User: The target is UPF0102 protein SAMN05216518_1239 from Bacteroidota, and the binder is a nanobody.

Target sequence: MAEHNRIGNEGEDAAVDYLVRLGYDILHRNWRFGHYELDIVAYDPDDKKVAVIEVKTRSTIDFGNPEDAVTEGKIRRIVSATDAYINEYDVDEDVRFDVMSVVKSSDSGWKICHIKDAFFPPLWE

Starting nanobody: QVQLQESGGGLVQAGGSLRLSCAASGSTFRIISYDWDRQAPGKQRELVATIQNDDITQYADSVKGRFTISRDNAKNTVYLQMNSLKPEDTAVYYCNAEQMIAFLQFKNYWGQGTQVTVSS

Where is the site?

Expert: The nanobody's CDR1 and CDR2 loops meet the target strand running from K111 to I115, along with nearby helix residue Y18. CDR3 reaches across target V99, K56 and R58 to the helix carrying I75 and I78. Numbering is sequential along each chain, with no antibody scheme. All structures and outcomes here are computed, not measured, and may be mistaken.

User: Binder I32 rests against target C113 and I115, and binder F106 against target K56, R58 and S101. Does I32T with F106L weaken or strengthen the association?

Expert: It greatly weakens the predicted association, so the starting design stays. No reliable pose emerges. Both replacements shrink a hydrophobic side chain, which may cost packing, but their effects cannot be separated.

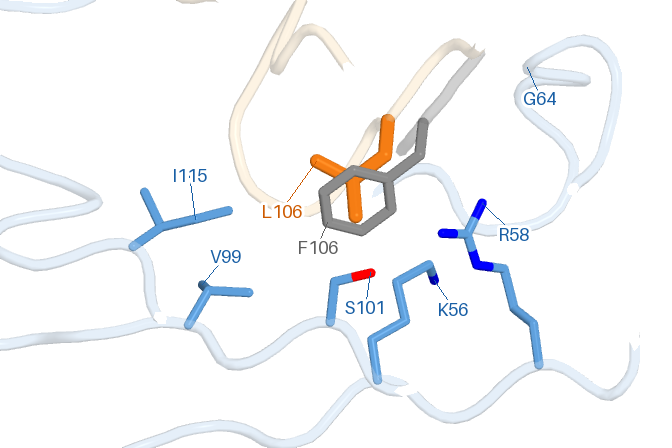
F106L is shown with the old side chain gray, the new one orange, and target residues including K56, R58 and S101 blue. These views use one predicted model apiece and draw its polar contacts as dashes; the text follows the consensus of the predictions, so the two can differ.

User: Binder F29 has no lasting contact, while Q52 hydrogen-bonds to target Y18 and the I112 and H114 backbones, and touches C113. Would F29G with Q52N be a stronger or weaker candidate?

Expert: Much stronger, by prediction, and it becomes the best design so far. N52 keeps the bonds to Y18 and I112. Binder N53 now bonds to the H114 backbone, and binder D54 and I56 engage Y18, although binder D35 loses its packing on K111 and Q58 its bond to I112. The shorter amide may let CDR2 settle closer, but G29 could also contribute.

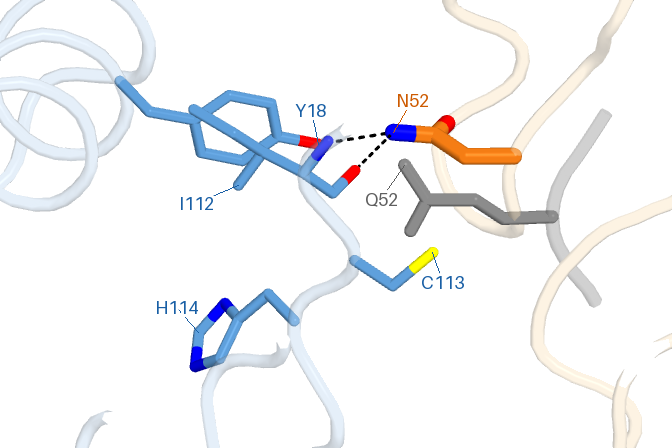
Q52N is shown beside target Y18, I112, C113 and H114.

User: Binder Q105 now only grazes target T71. Can you tell me whether Q105K improves affinity?

Expert: No, predicted affinity is about steady, and Q105 stays. The lysine merely brushes target P66, E67 and T71, apparently finding no firm partner for its charge.

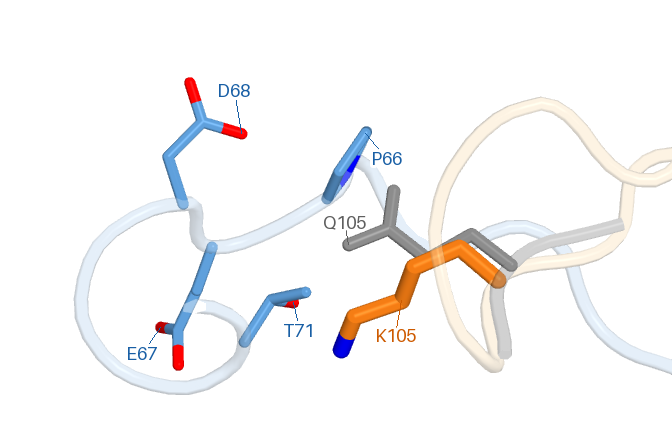
Q105K is shown near target P66, E67, D68 and T71.

User: Binder I32 touches target C113 and I115, and L104 touches target E54, K74 and V99. What does I32V with L104V do to the association?

Expert: It weakens it in the model, so neither is kept. V32 retains its partners and binder F106 gains target I115, but V104 loses K74. The shorter side chains probably fill the interface less well.

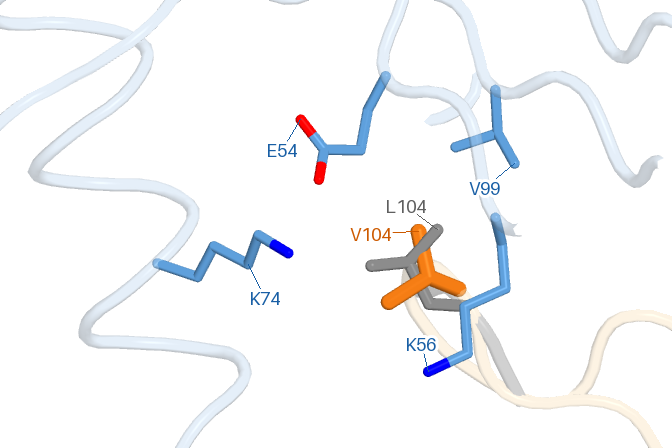
L104V is shown with target E54, K56, K74 and V99.

User: Binder M100 lies against target V99, I115 and A118. Would M100F make a stronger or weaker candidate?

Expert: Stronger, the prediction suggests, and it is carried forward. F100 touches I115 and A118, where a rigid ring may suit the nonpolar surface better than flexible methionine. Elsewhere, binder R30 gains a hydrogen bond to the target K116 backbone, Q105 meets target N65, and L104 trades target K74 for K56.

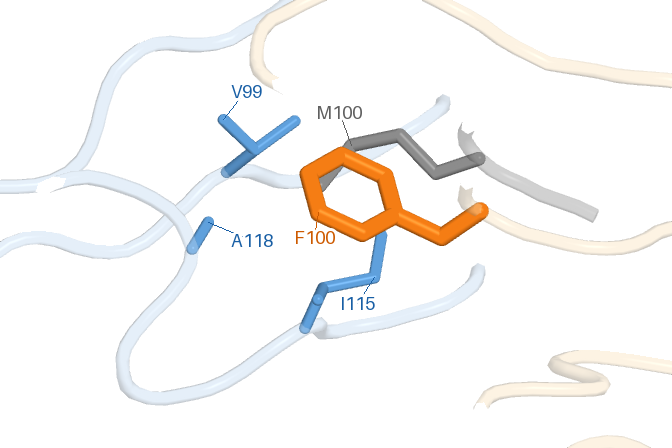
M100F is shown beside target V99, I115 and A118.

User: Binder D35 forms a salt bridge with target K111, and F103 nestles among target E54, T71, K74, I75, I78, V99 and F119. Does D35Q with F103V improve affinity?

Expert: No, predicted affinity drops, and the pair is set aside. Q35 makes a hydrogen bond in place of the salt bridge, and V103 reaches only I75, V99 and F119. Other CDR3 residues gain some packing but lose target N65. The missing charge, the emptier pocket or both could be responsible.

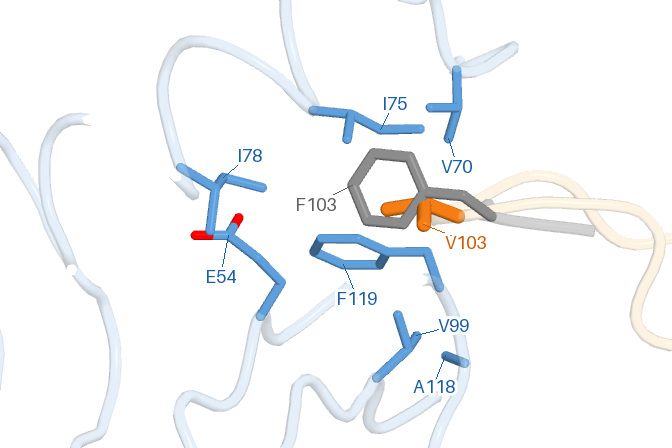
F103V is shown among target I75, I78, V99 and F119.

User: Binder N52 hydrogen-bonds to target Y18 and the I112 backbone. Does N52K weaken or strengthen the association?

Expert: It sharply weakens the modelled association, so N52 stays. The binder cannot be placed with confidence. A long, charged lysine probably cannot reproduce the short amide's bonding geometry.

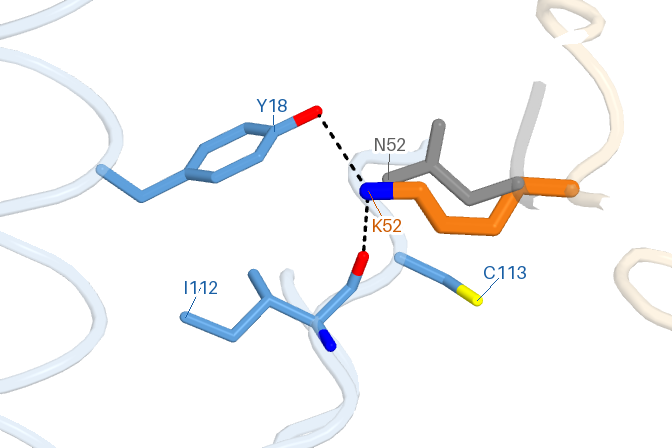
N52K is shown near target Y18, I112 and C113.

User: Binder N108 makes only glancing contact with target I61. Would N108E be stronger or weaker?

Expert: Neither; it is predicted to be about equivalent and is not adopted. E108 has no persistent contact, suggesting a peripheral position. Binder F106 loses its packing on target R58 without evident cost.

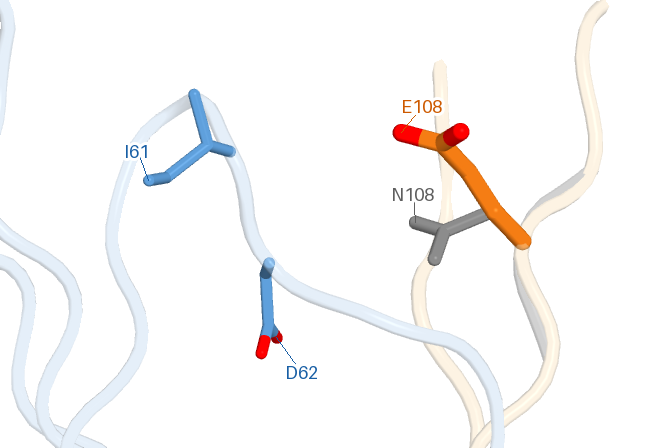
N108E is shown near target I61 and D62.

User: Binder T28 has no stable contact, while Q105 now touches target N65 and bonds to the P66 backbone. Does T28I with Q105K improve affinity?

Expert: Yes, computed affinity improves, making this the best design so far. K105 lies against target N65 and D68 and forms a salt bridge with D68, while binder F106 gains target I115. I28 has no stable contact either. The charge pair is a plausible reason, but Q105K alone is neutral in the earlier design, so any benefit may depend on F100 or I28, or come from I28 itself.

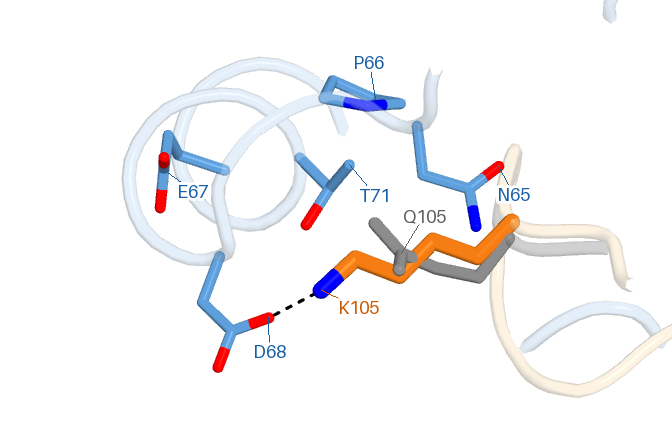
Q105K is shown with target N65, P66 and D68.

User: Binder L104 touches target K56 and V99. Binder F106 touches target R58, S101 and I115, and its backbone bonds to N65. Does L104F with F106W weaken or strengthen the association?

Expert: It weakens it, by prediction, and both are dropped. F104 adds target E54 and P66, while W106 gains K56 and V99 but loses I115 and the N65 bond. The bulkier rings may displace the loop even as they reach new neighbours.

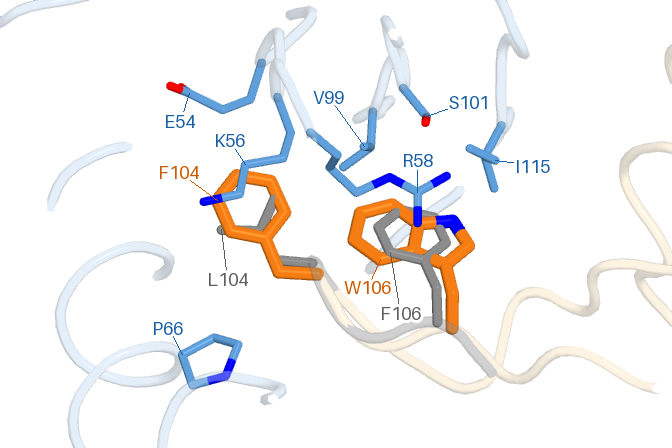
L104F and F106W are shown with target E54, K56, R58, V99 and S101.

User: Binder F100 covers target I115 and A118, and K105 touches target N65 and pairs with D68. Would F100P with K105F be a stronger or weaker candidate?

Expert: Far weaker in the model, so it goes no further. P100 keeps only I115, and F105 meets target F63, N65 and P66 with no salt bridge. Binder L104 and F106 gain packing, but the hydrogen bonds to target K116 and N65 vanish. Proline may distort the loop, and the lost charge may add to the cost.

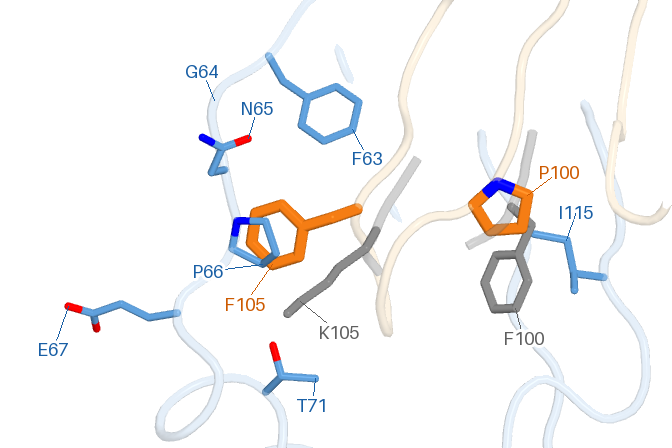
F100P and K105F are shown with target F63, N65, P66 and I115.

User: Returning to binder N52 and its bonds to target Y18 and I112, does N52Y improve affinity?

Expert: No, predicted affinity falls steeply, and N52 remains. There is no trustworthy pose to inspect. Together with the lysine result, this suggests little room for a large side chain.

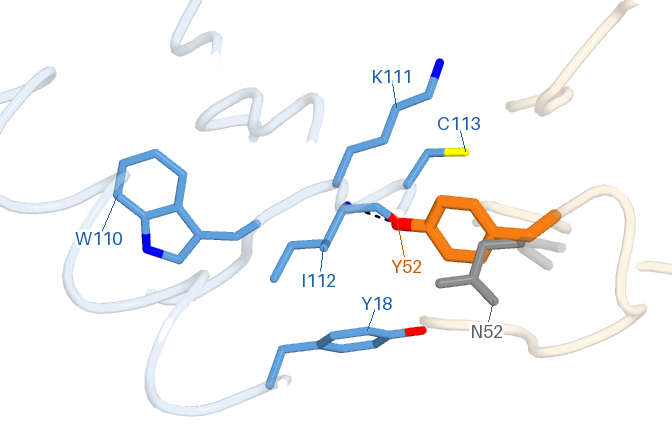
N52Y is shown near target Y18, W110, I112 and C113.

User: Binder I32 sits on target C113 and I115, and D35 pairs with target K111. How does I32V with D35Y affect the association?

Expert: It is expected to weaken it greatly, and neither is retained. The model settles on no clear arrangement. Tyrosine removes the charge facing K111 and adds bulk, a likely penalty, though V32 may share the blame.

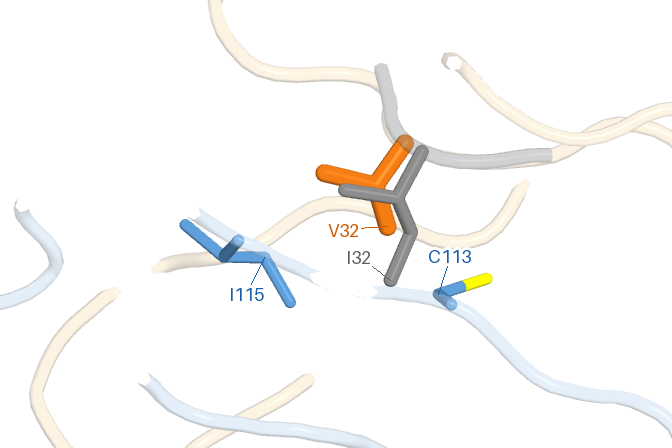
I32V is shown beside target C113 and I115.

User: Binder D54 hydrogen-bonds to target Y18. Would D54E be stronger or weaker?

Expert: Neither; the prediction is much the same, so D54 stays. Glutamate keeps the bond and also leans on Y18, suggesting that either acid fits.

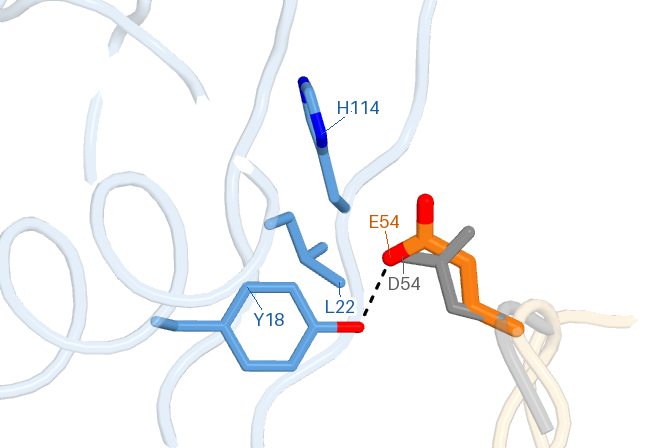
Binder D54E is shown near target Y18, L22 and H114.

User: With binder I32 on target C113 and I115, and L104 on target K56 and V99, does I32V with L104I improve affinity?

Expert: No, computed affinity drops a long way, and the pair is discarded. Both new residues keep the same partners, so their own contacts do not explain it. Binder K105 loses packing on target D68, and F106 its bond to target N65, perhaps reflecting a shifted CDR3.

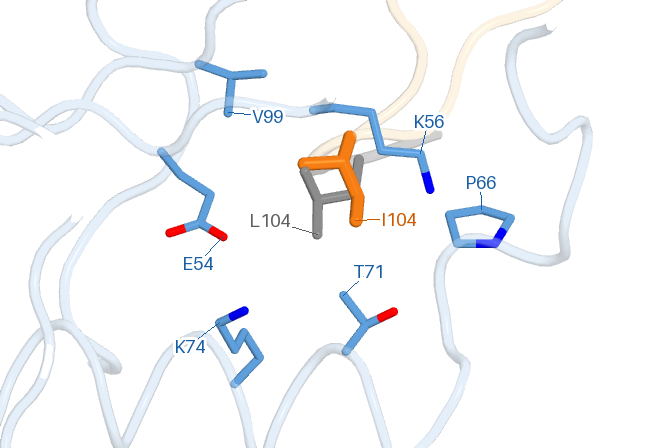
L104I is shown with target E54, K56, K74 and V99.

User: Binder N53 bonds to the target H114 backbone, and K105 engages target N65 and D68. Does N53L with K105N weaken or strengthen the association?

Expert: It severely weakens the predicted association, leaving the best design so far unchanged. L53, whose side chain cannot hydrogen-bond, just skims H114, and uncharged N105 grazes target P66. The bonds to target K116 and N65 also go. These losses probably outweigh a new salt bridge between binder E98 and target K111.

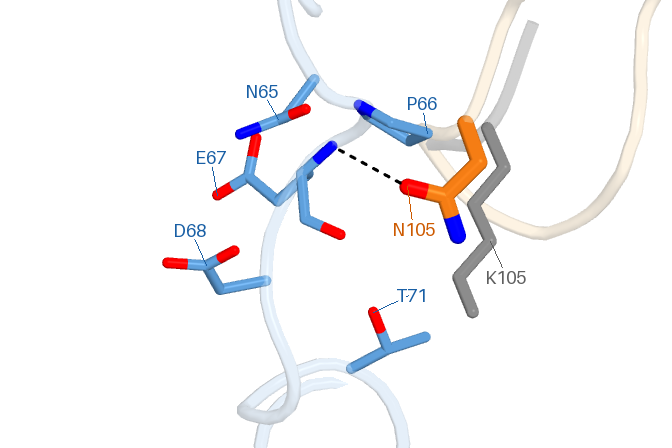
K105N is shown near target N65, P66 and D68.

User: Binder D54 bonds to target Y18, and binder I56 rests against it. Would D54P with I56L be a stronger or weaker candidate?

Expert: Much weaker, as modelled, so both are left out. No dependable pose results. Proline removes a hydrogen-bonding group and constrains the backbone, which may upset CDR2, but leucine's share is unknown.

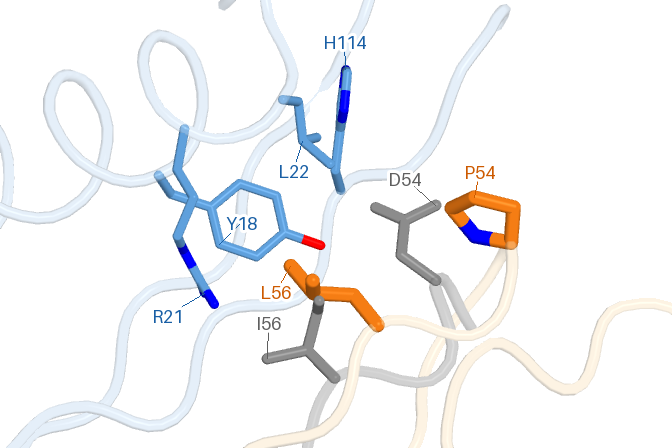
D54P and I56L are shown with target Y18, R21, L22 and H114.

User: Binder R30 hydrogen-bonds to the target K116 backbone. Does R30V improve affinity?

Expert: No, predicted affinity drops sharply, and R30 stays. Valine makes no lasting contact, and binder K105 and F106 lose contacts around target N65 and D68. Arginine's long reach may help hold the whole binder in position.

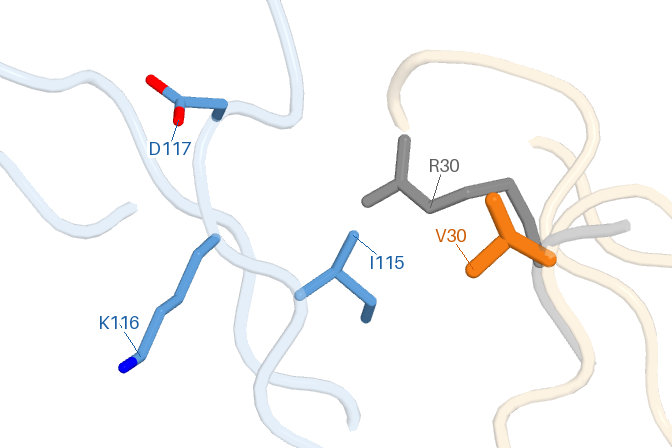
R30V is shown near target I115, K116 and D117.

User: Which design comes out best overall?

Expert: The one carrying T28I, F29G, Q52N, M100F and Q105K. It is predicted to bind far better than the start, with a confidently modelled interface.

Final nanobody: QVQLQESGGGLVQAGGSLRLSCAASGSIGRIISYDWDRQAPGKQRELVATINNDDITQYADSVKGRFTISRDNAKNTVYLQMNSLKPEDTAVYYCNAEQFIAFLKFKNYWGQGTQVTVSS

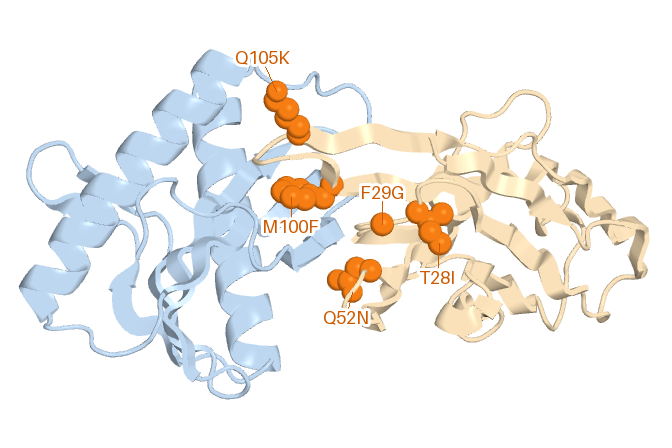
The whole final complex is shown with the target pale blue, the binder pale orange, and side chains that differ from the start as orange spheres.

User: What does this target want from a binder?

Expert: The predictions favor a hydrophobic CDR3 with polar contacts around it. Binder F100 supplies a ring for target I115 and A118, and F103 fills the pocket lined by target I75, I78, V99 and F119. Binder I32, L104 and F106 complete the packing. Every candidate altering them fares worse, though none changes just one residue.

Among the binder's polar positions, the predictions favor a short amide at 52 and arginine at 30, and accept either acid at 54. The preferred design also keeps binder N53 on the target H114 backbone and I56 on target Y18, and pairs binder D35, E98 and K105 with target K111, R58 and D68 respectively, though their individual worth is less certain.

They argue most directly against large side chains at binder position 52 and valine at 30. Paired replacements also advise caution about proline at 54 or 100, removing the charge at 35 or 105, and shrinking or enlarging the favored hydrophobic side chains.